# Reviewing a nanobody interface with acylphosphatase

The target was acylphosphatase from Dehalococcoides mccartyi, a small enzyme that hydrolyses acyl phosphates.

Target sequence: MHCLRAIVKGKVQGVYFRDFTRTQATRLGLCGYAKNLANGAEVEVVAEGDKDALLEFLDLLRSGPPRAEVKDVETSWETATANYSDFRIKH

Starting nanobody (VHH) sequence: QLQLVESGGGLVQAGGSMRLSCAASGSISRYIMGWHRQAPGKQRELVAAIDNGSPLYDDSVKGRFTISRDNTKNTVYLQMNSLKVEDTAVYYCARGFGSDGESRYWGQGTQVTVSS

Here is the predicted structure of the unmutated complex.
């Protein structure tokens, strides 16, 4: 089990990005969260699960939902904490 | 349509080194690139993946293999050091990691054989 931490940058708030992220994470069996950051231009995503699923998930984050404009995704691979039981939107 | 062509495989003795290359017929700059391998009788498994952040390695190769990319040449590399017999497999280059055929492309593979 691995942990992906990603900061998704661009036009990514107010475009259903966190809903898109939860939908894809849930389909892939990943746990964690997506949270809008205070700067208005970034979404923090933490996902834990199988490494193959996490790579597919990262590919989806780079694409984003139709109205999003993802300019960059900064990633860090970490040891999973097993602290999440589902994938949630954090406010 | 994107084509991925692997090269650099062959026969090597255990403890040796080998470098694989994957040439893409189109841009790879916006994509996660990866190397997978399939040993006889086993499922294809991820070896390494790289984006514009830190690379990800399977635990069995961490510290021995290094993935890198040159986006200006649309090429991905896998440097394999301290090779073991269990590294024997067909190695496949991949662009993308989606589950549908439109989001993931595979090369035809290159054979790596590690003899004791």
């Amino acid at each position: 089990m691995h942990c992906l931490r990603a900061i998704v940058k661009g036009k990514v708030q107010g475009v259903y990005f966190r809903d898109f992220t939860r939908t894809q994470a849930t389909r892939l069996g990943l746990c964690g969260y997506a949270k809008n950051l205070a700067n208005g231009a970034e979404v923090e995503v933490v996902a834990e699960g199988d490494k193959d699923a996490l790579l597919e998930f990262l590919d989806l984050l780079r694409s984003g939902p139709p109205r999003a404009e993802v300019k960059d995704v900064e990633t860090s691979w970490e040891t999973a904490t097993a602290n999440y039981s589902d994938f949630r939107i954090k406010h | 349509q994107l084509q991925l062509v692997e090269s650099g495989g062959g026969l090597v003795q255990a403890g040796g080194s080998m470098r694989l290359s994957c040439a893409a017929s189109g841009s790879i700059s916006r994509y996660i690139m990866g190397w997978h391998r399939q040993a006889p009788g086993k499922q294809r498994e991820l070896v390494a993946a790289i984006d514009n952040g830190s690379p990800l390695y399977d635990d069995s190769v961490k510290g021995r293999f290094t993935i890198s990319r040159d986006n200006t040449k649309n090429t991905v590399y896998l440097q394999m050091n301290s090779l073991k017999v269990e590294d024997t497999a067909v190695y496949y280059c991949a662009r993308g990691f989606g589950s549908d055929g439109e989001s993931r492309y595979w090369g035809q593979g290159t054979q790596v054989t590690v003899s004791s």

The site spanned a target helix, with hydrophobic L55 and L58 among charged K51, E56, D59 and R62, and a neighbouring strand carrying D72, T75 and W77. Initially, binder I32, L46, A49, L56 and F97 covered the leucines, while binder D51 and D58 formed salt bridges with target R62 and K51, respectively.

Numbering is sequential along each chain and follows no antibody scheme. All structures and binding effects here were computed, not measured.

## 1. R30→N and N52→G

Changing R30→N in CDR1 and N52→G in CDR2 weakened the modelled interaction. Binder R30 had only grazed target R62, whereas N52 had hydrogen-bonded to target D72. Losing that bond may have mattered, but the candidate could not be placed reliably.

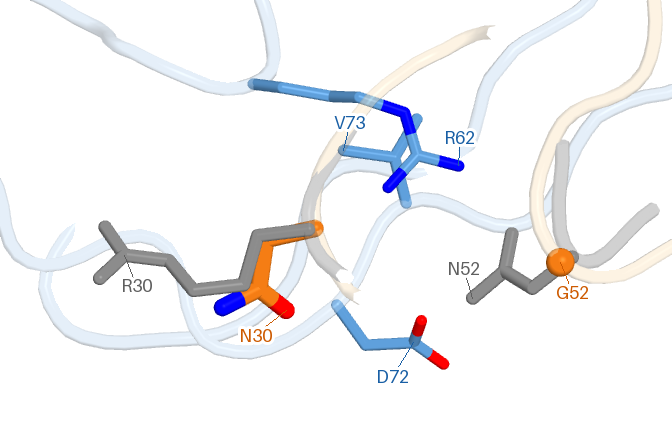
N52→G and R30→N overlaid on the earlier pose near target R62, D72 and V73, with old side chains gray, new ones orange and target residues blue. Here and below, any dashes link polar atoms that lie close in one sampled model; the text goes by what most predictions agree on, which may be fewer bonds.

## 2. G53→S and S99→D

Pairing G53→S in CDR2 with S99→D in CDR3 gave a predicted loss. Binder G53 had brushed target T75, and S99 had hydrogen-bonded to target E56. Aspartate might repel that glutamate, though no dependable pose emerged and the changes were not separated.

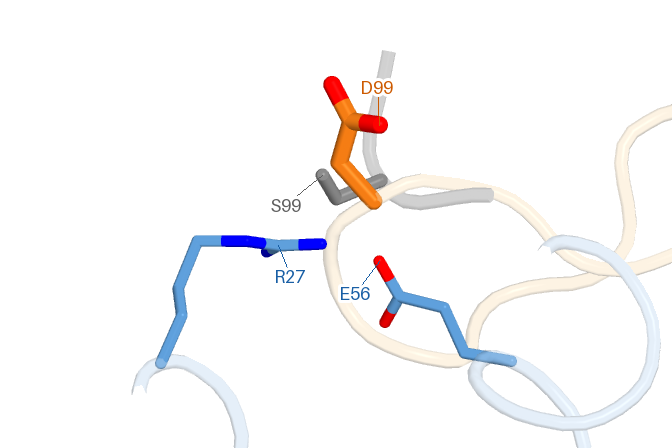
S99→D with target R27 and E56.

## 3. S54→Q and S99→G

S54→Q in CDR2, together with S99→G, gave a large predicted gain. Where serine had scarcely reached the target strand, Q54 hydrogen-bonded to the backbone and side chain of T75 and lay against W77. Binder G99 gave up the bond to target E56.

Elsewhere, binder D51 gained a hydrogen bond to target W77, binder I32 traded target D59 for L55, and binder D58 lost its salt bridge. Both changes were carried forward in the current lead.

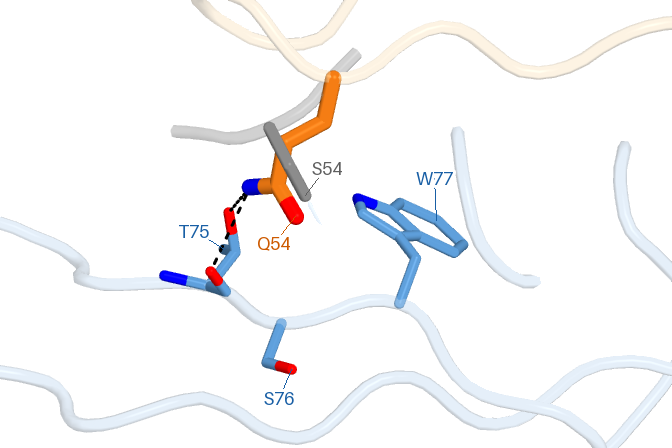
S54→Q with target T75, S76 and W77.

## 4. A49→I

With A49→I in CDR2, the modelled interaction became much weaker. Alanine had rested against target L55, and the candidate had no trustworthy pose. There was probably too little room for a branched side chain, however hydrophobic.

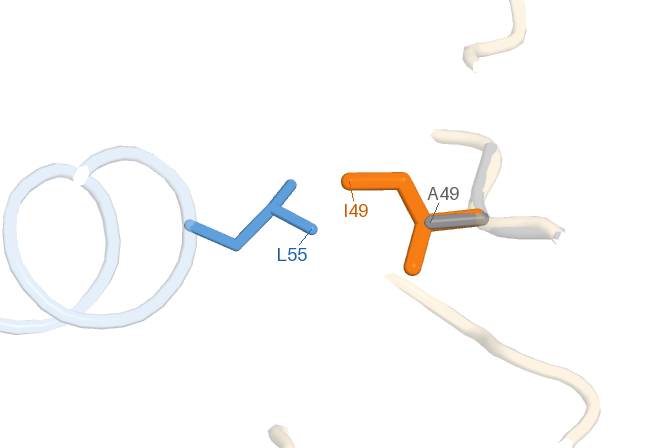
A49→I overlaid on the earlier pose beside target L55.

## 5. R30→N and G98→L

Combining R30→N with G98→L in CDR3 brought a large predicted loss. Both original residues had made only glancing contact, R30 with target R62 and G98 with target E56 and D59. Those contacts did not explain the loss, and the new binding mode was uncertain.

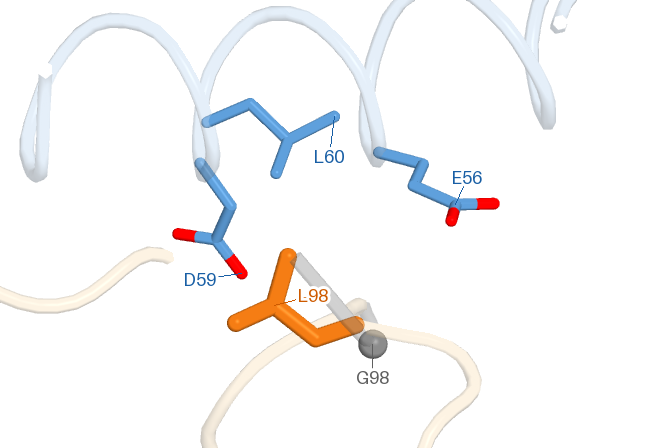
G98→L with target E56, D59 and L60.

## 6. Q54→H

Q54→H strengthened the modelled interaction and entered the current lead. Histidine lost the hydrogen bonds to target T75 but stayed against target W77, which binder D51 now also pressed against. Fit around the tryptophan apparently outweighed those bonds.

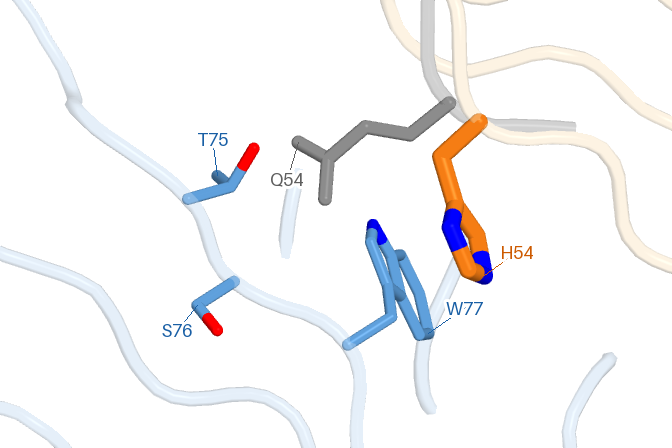
Q54→H with target T75, S76 and W77.

## 7. A49→V and G96→A

A49→V plus G96→A in CDR3 produced a large predicted loss. Binder A49 had contacted target L55, and G96 had skimmed target D59. No reliable pose was found. Crowding at 49 would agree with candidate 4, although losing a flexible glycine could also have contributed.

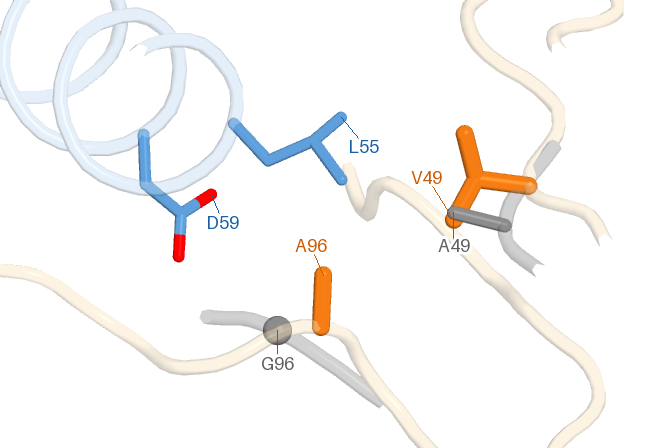
A49→V and G96→A with target L55 and D59.

## 8. Y57→Q and G99→Y

After Y57→Q in CDR2 and G99→Y, the modelled interaction was far weaker. Both positions had been marginal, yet the Q57 backbone now hydrogen-bonded to target K51, and Y99 leaned on target L60. These added contacts left the loss unexplained.

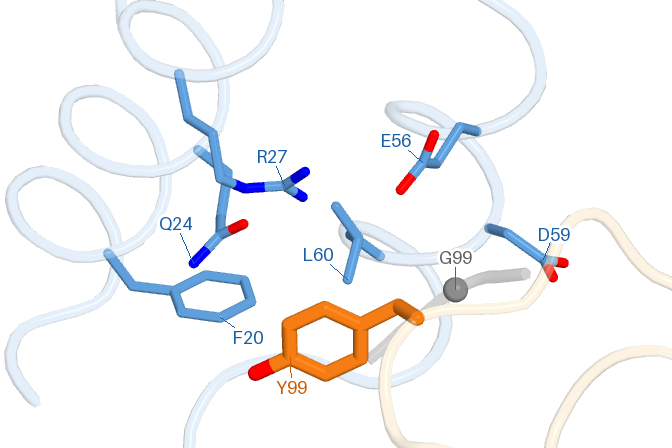
G99→Y with target F20, Q24, R27, E56, D59 and L60.

## 9. H54→A

H54→A led to a predicted loss. Alanine hardly reached target T75 and W77, and binder D51 lost both its packing and its hydrogen bond with that tryptophan. New contacts elsewhere, including a bond from binder N52 to target D72, apparently did not compensate.

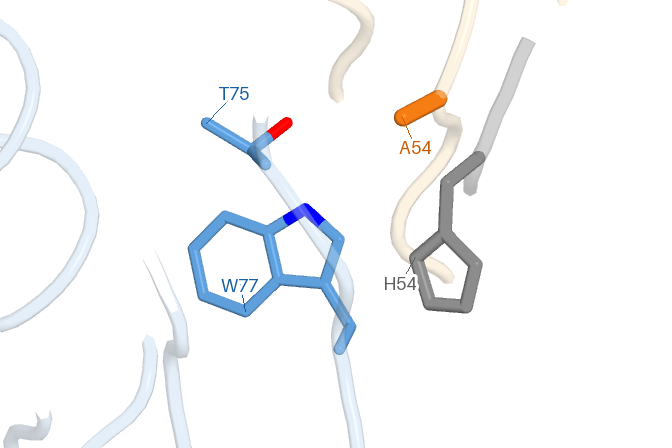
H54→A with target T75 and W77.

## 10. H54→A and G98→L

Making H54→A alongside G98→L weakened the modelled interaction. The A54 backbone hydrogen-bonded to target W77, and L98 settled against target D59 and L60, extending glycine's faint contact. Binder D51 again lost its hold on target W77, plausibly the same cost as in candidate 9.

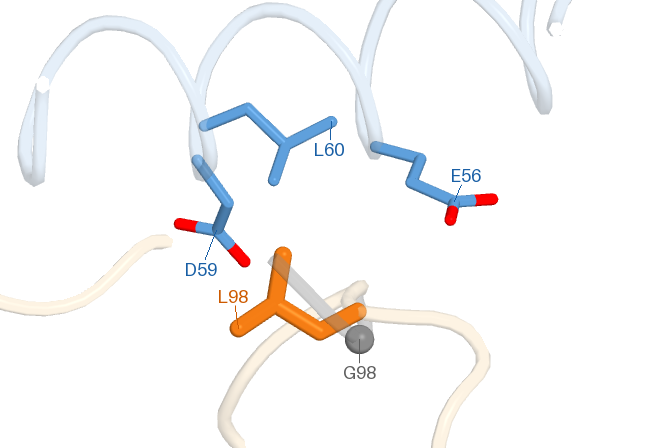
G98→L beside target E56, D59 and L60.

## 11. H54→F and Y57→W

The aromatic changes H54→F and Y57→W caused a large predicted loss. Binder H54 had lain against target W77, with Y57 only just reaching target K51. Either larger ring might have fitted poorly, but there was no credible pose to inspect.

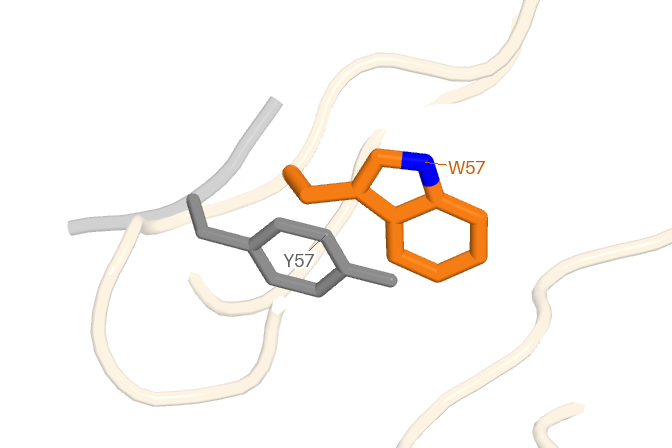
Y57→W, with no target residue close enough to be drawn.

## 12. D51→Y and F97→N

D51→Y in CDR2 and F97→N in CDR3 left the modelled interaction much weaker. Binder D51 had engaged target L58, R62, T75 and W77, while F97 had covered target L55 and bonded to D59 through its backbone.

The pose shifted: Y51 met target C31, S85 and D86, and N97 hydrogen-bonded to target N83 and S85. Replacing two central residues at once probably undermined the original fit.

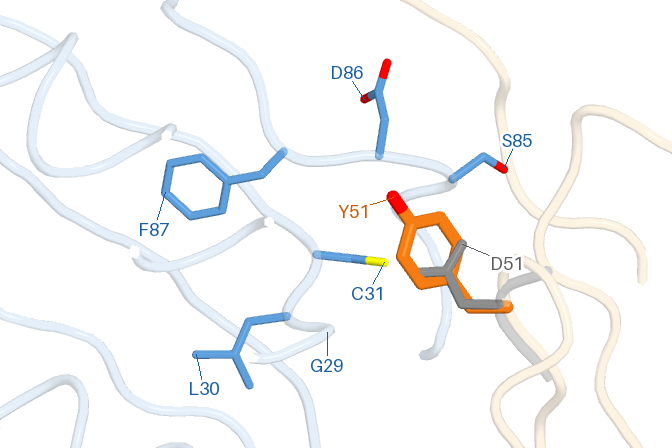
D51→Y near target C31, S85 and D86, with the old binder overlaid on the new pose.

## 13. D51→R

Reversing a charge with D51→R gave a large predicted loss, and no convincing pose. The aspartate had formed a salt bridge with target R62. A long, positive side chain would likely repel that arginine and suit nearby target L58 poorly.

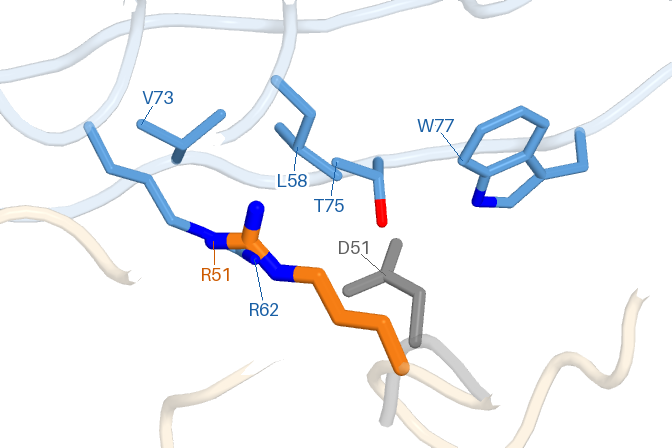
D51→R overlaid on the earlier pose among target L58, R62, V73, T75 and W77.

## 14. G99→S

The reversion G99→S left the modelled interaction essentially unchanged, so the current lead kept glycine. Serine turned a fleeting contact with target E56 into backbone and side-chain hydrogen bonds, to no evident benefit. This suggested that candidate 3 owed its gain mainly to position 54.

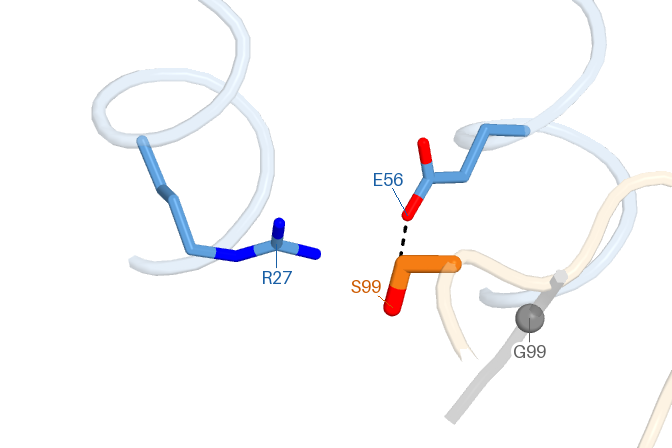
G99→S near target R27 and E56, with the old binder overlaid on the new pose.

## 15. I32→R and F97→H

I32→R in CDR1, paired with F97→H, sharply weakened the modelled interaction. Both original residues had covered target L55, and I32 also met target L58. The candidate's placement was unresolved, but charged or polar groups would be expected to match these leucines poorly.

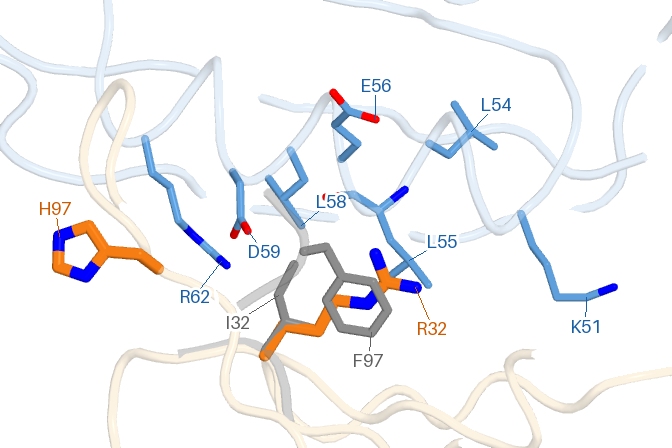
I32→R and F97→H overlaid on the earlier pose near target L55, L58, D59 and R62.

## 16. F97→H and G98→N

For F97→H with G98→N, the result was a predicted loss. H97 retained contact with target L55, reached E56 and bonded to the target's D52 backbone, but lost the bond to D59. Binder N98 found no stable partner, and binder framework residue L46 left target K51. Neither change could be blamed alone.

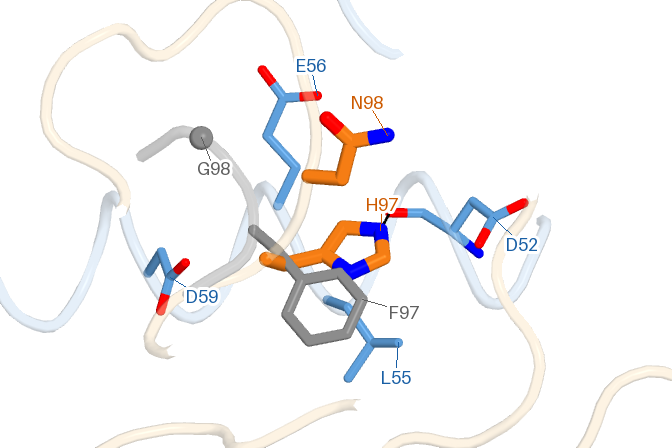
F97→H and G98→N with target D52, L55, E56 and D59.

## 17. D58→Q

D58→Q in CDR2 resulted in a large predicted loss. Both side chains only skirted target K51, though binder L46 lost its contact with that lysine. The aspartate may have supplied electrostatic attraction even without a close salt bridge.

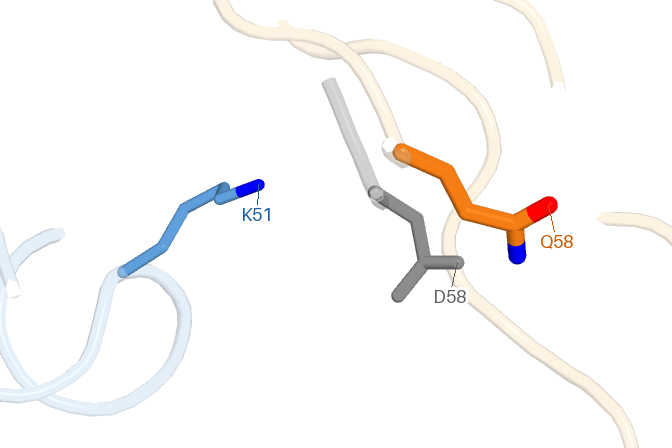
D58→Q with target K51.

## 18. D51→F and H54→A

With D51→F and H54→A, the modelled interaction grew stronger, and both joined the current lead. Phenylalanine exchanged aspartate's salt bridge and hydrogen bonds for packing against target L58, R62 and V73. Binder position 54 now rested on target T75 instead of W77, and binder R30 and Y31 engaged target R62.

Since H54→A alone had been a predicted loss, the gain probably came from F51, possibly helped by its smaller neighbour.

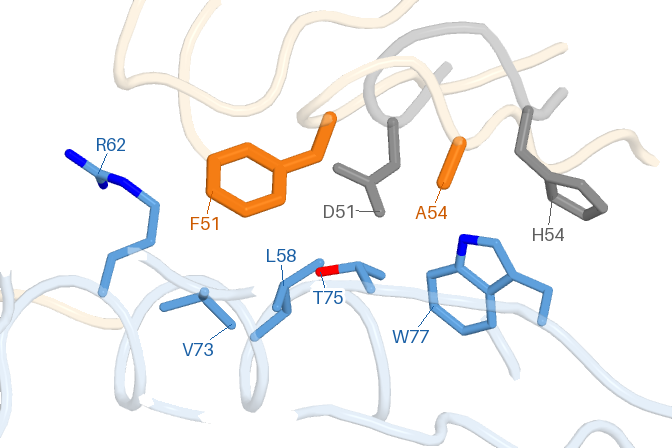
D51→F and H54→A with target L58, R62, V73, T75 and W77.

## The final design and the target's preferences

Candidate 18 was the best overall, a large predicted gain over the start with a confidently modelled interface. Its net changes were D51→F, S54→A and S99→G.

Final sequence: QLQLVESGGGLVQAGGSMRLSCAASGSISRYIMGWHRQAPGKQRELVAAIFNGAPLYDDSVKGRFTISRDNTKNTVYLQMNSLKVEDTAVYYCARGFGGDGESRYWGQGTQVTVSS

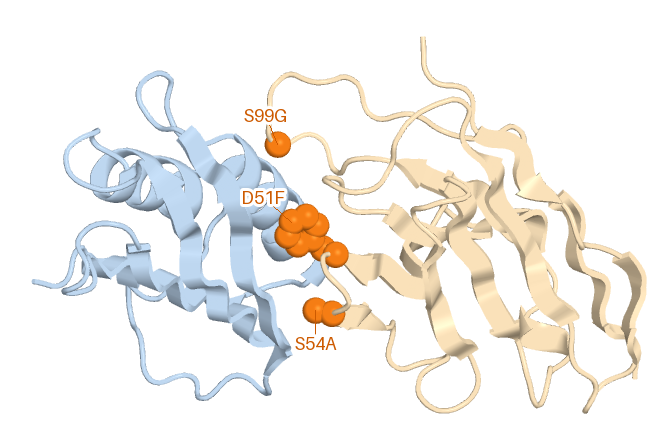
The final complex, with the target pale blue, the binder pale orange and side chains differing from the start as orange spheres.

The predictions favored hydrophobic cover over target L55 and L58, supplied by binder I32, L46, A49, F51, L56 and F97. Binder positions 51 and 54 were best considered together: histidine did best at 54 beside D51, but phenylalanine at 51 with alanine at 54 surpassed that pair.

At the edges, they favored an acidic binder residue 58 facing target K51, a salt bridge in the final model. Binder N52 hydrogen-bonded to the target strand, and the binder backbone from 97 to 99 to target D59, with glycine or serine serving about equally at 99.

The clearest things to avoid in the binder were branched bulk at 49, positive charge at 51 and loss of charge at 58. Polar replacements at 32 and 97 and larger residues at 96, 98 and 99 also looked unfavorable, although that evidence came only from paired changes.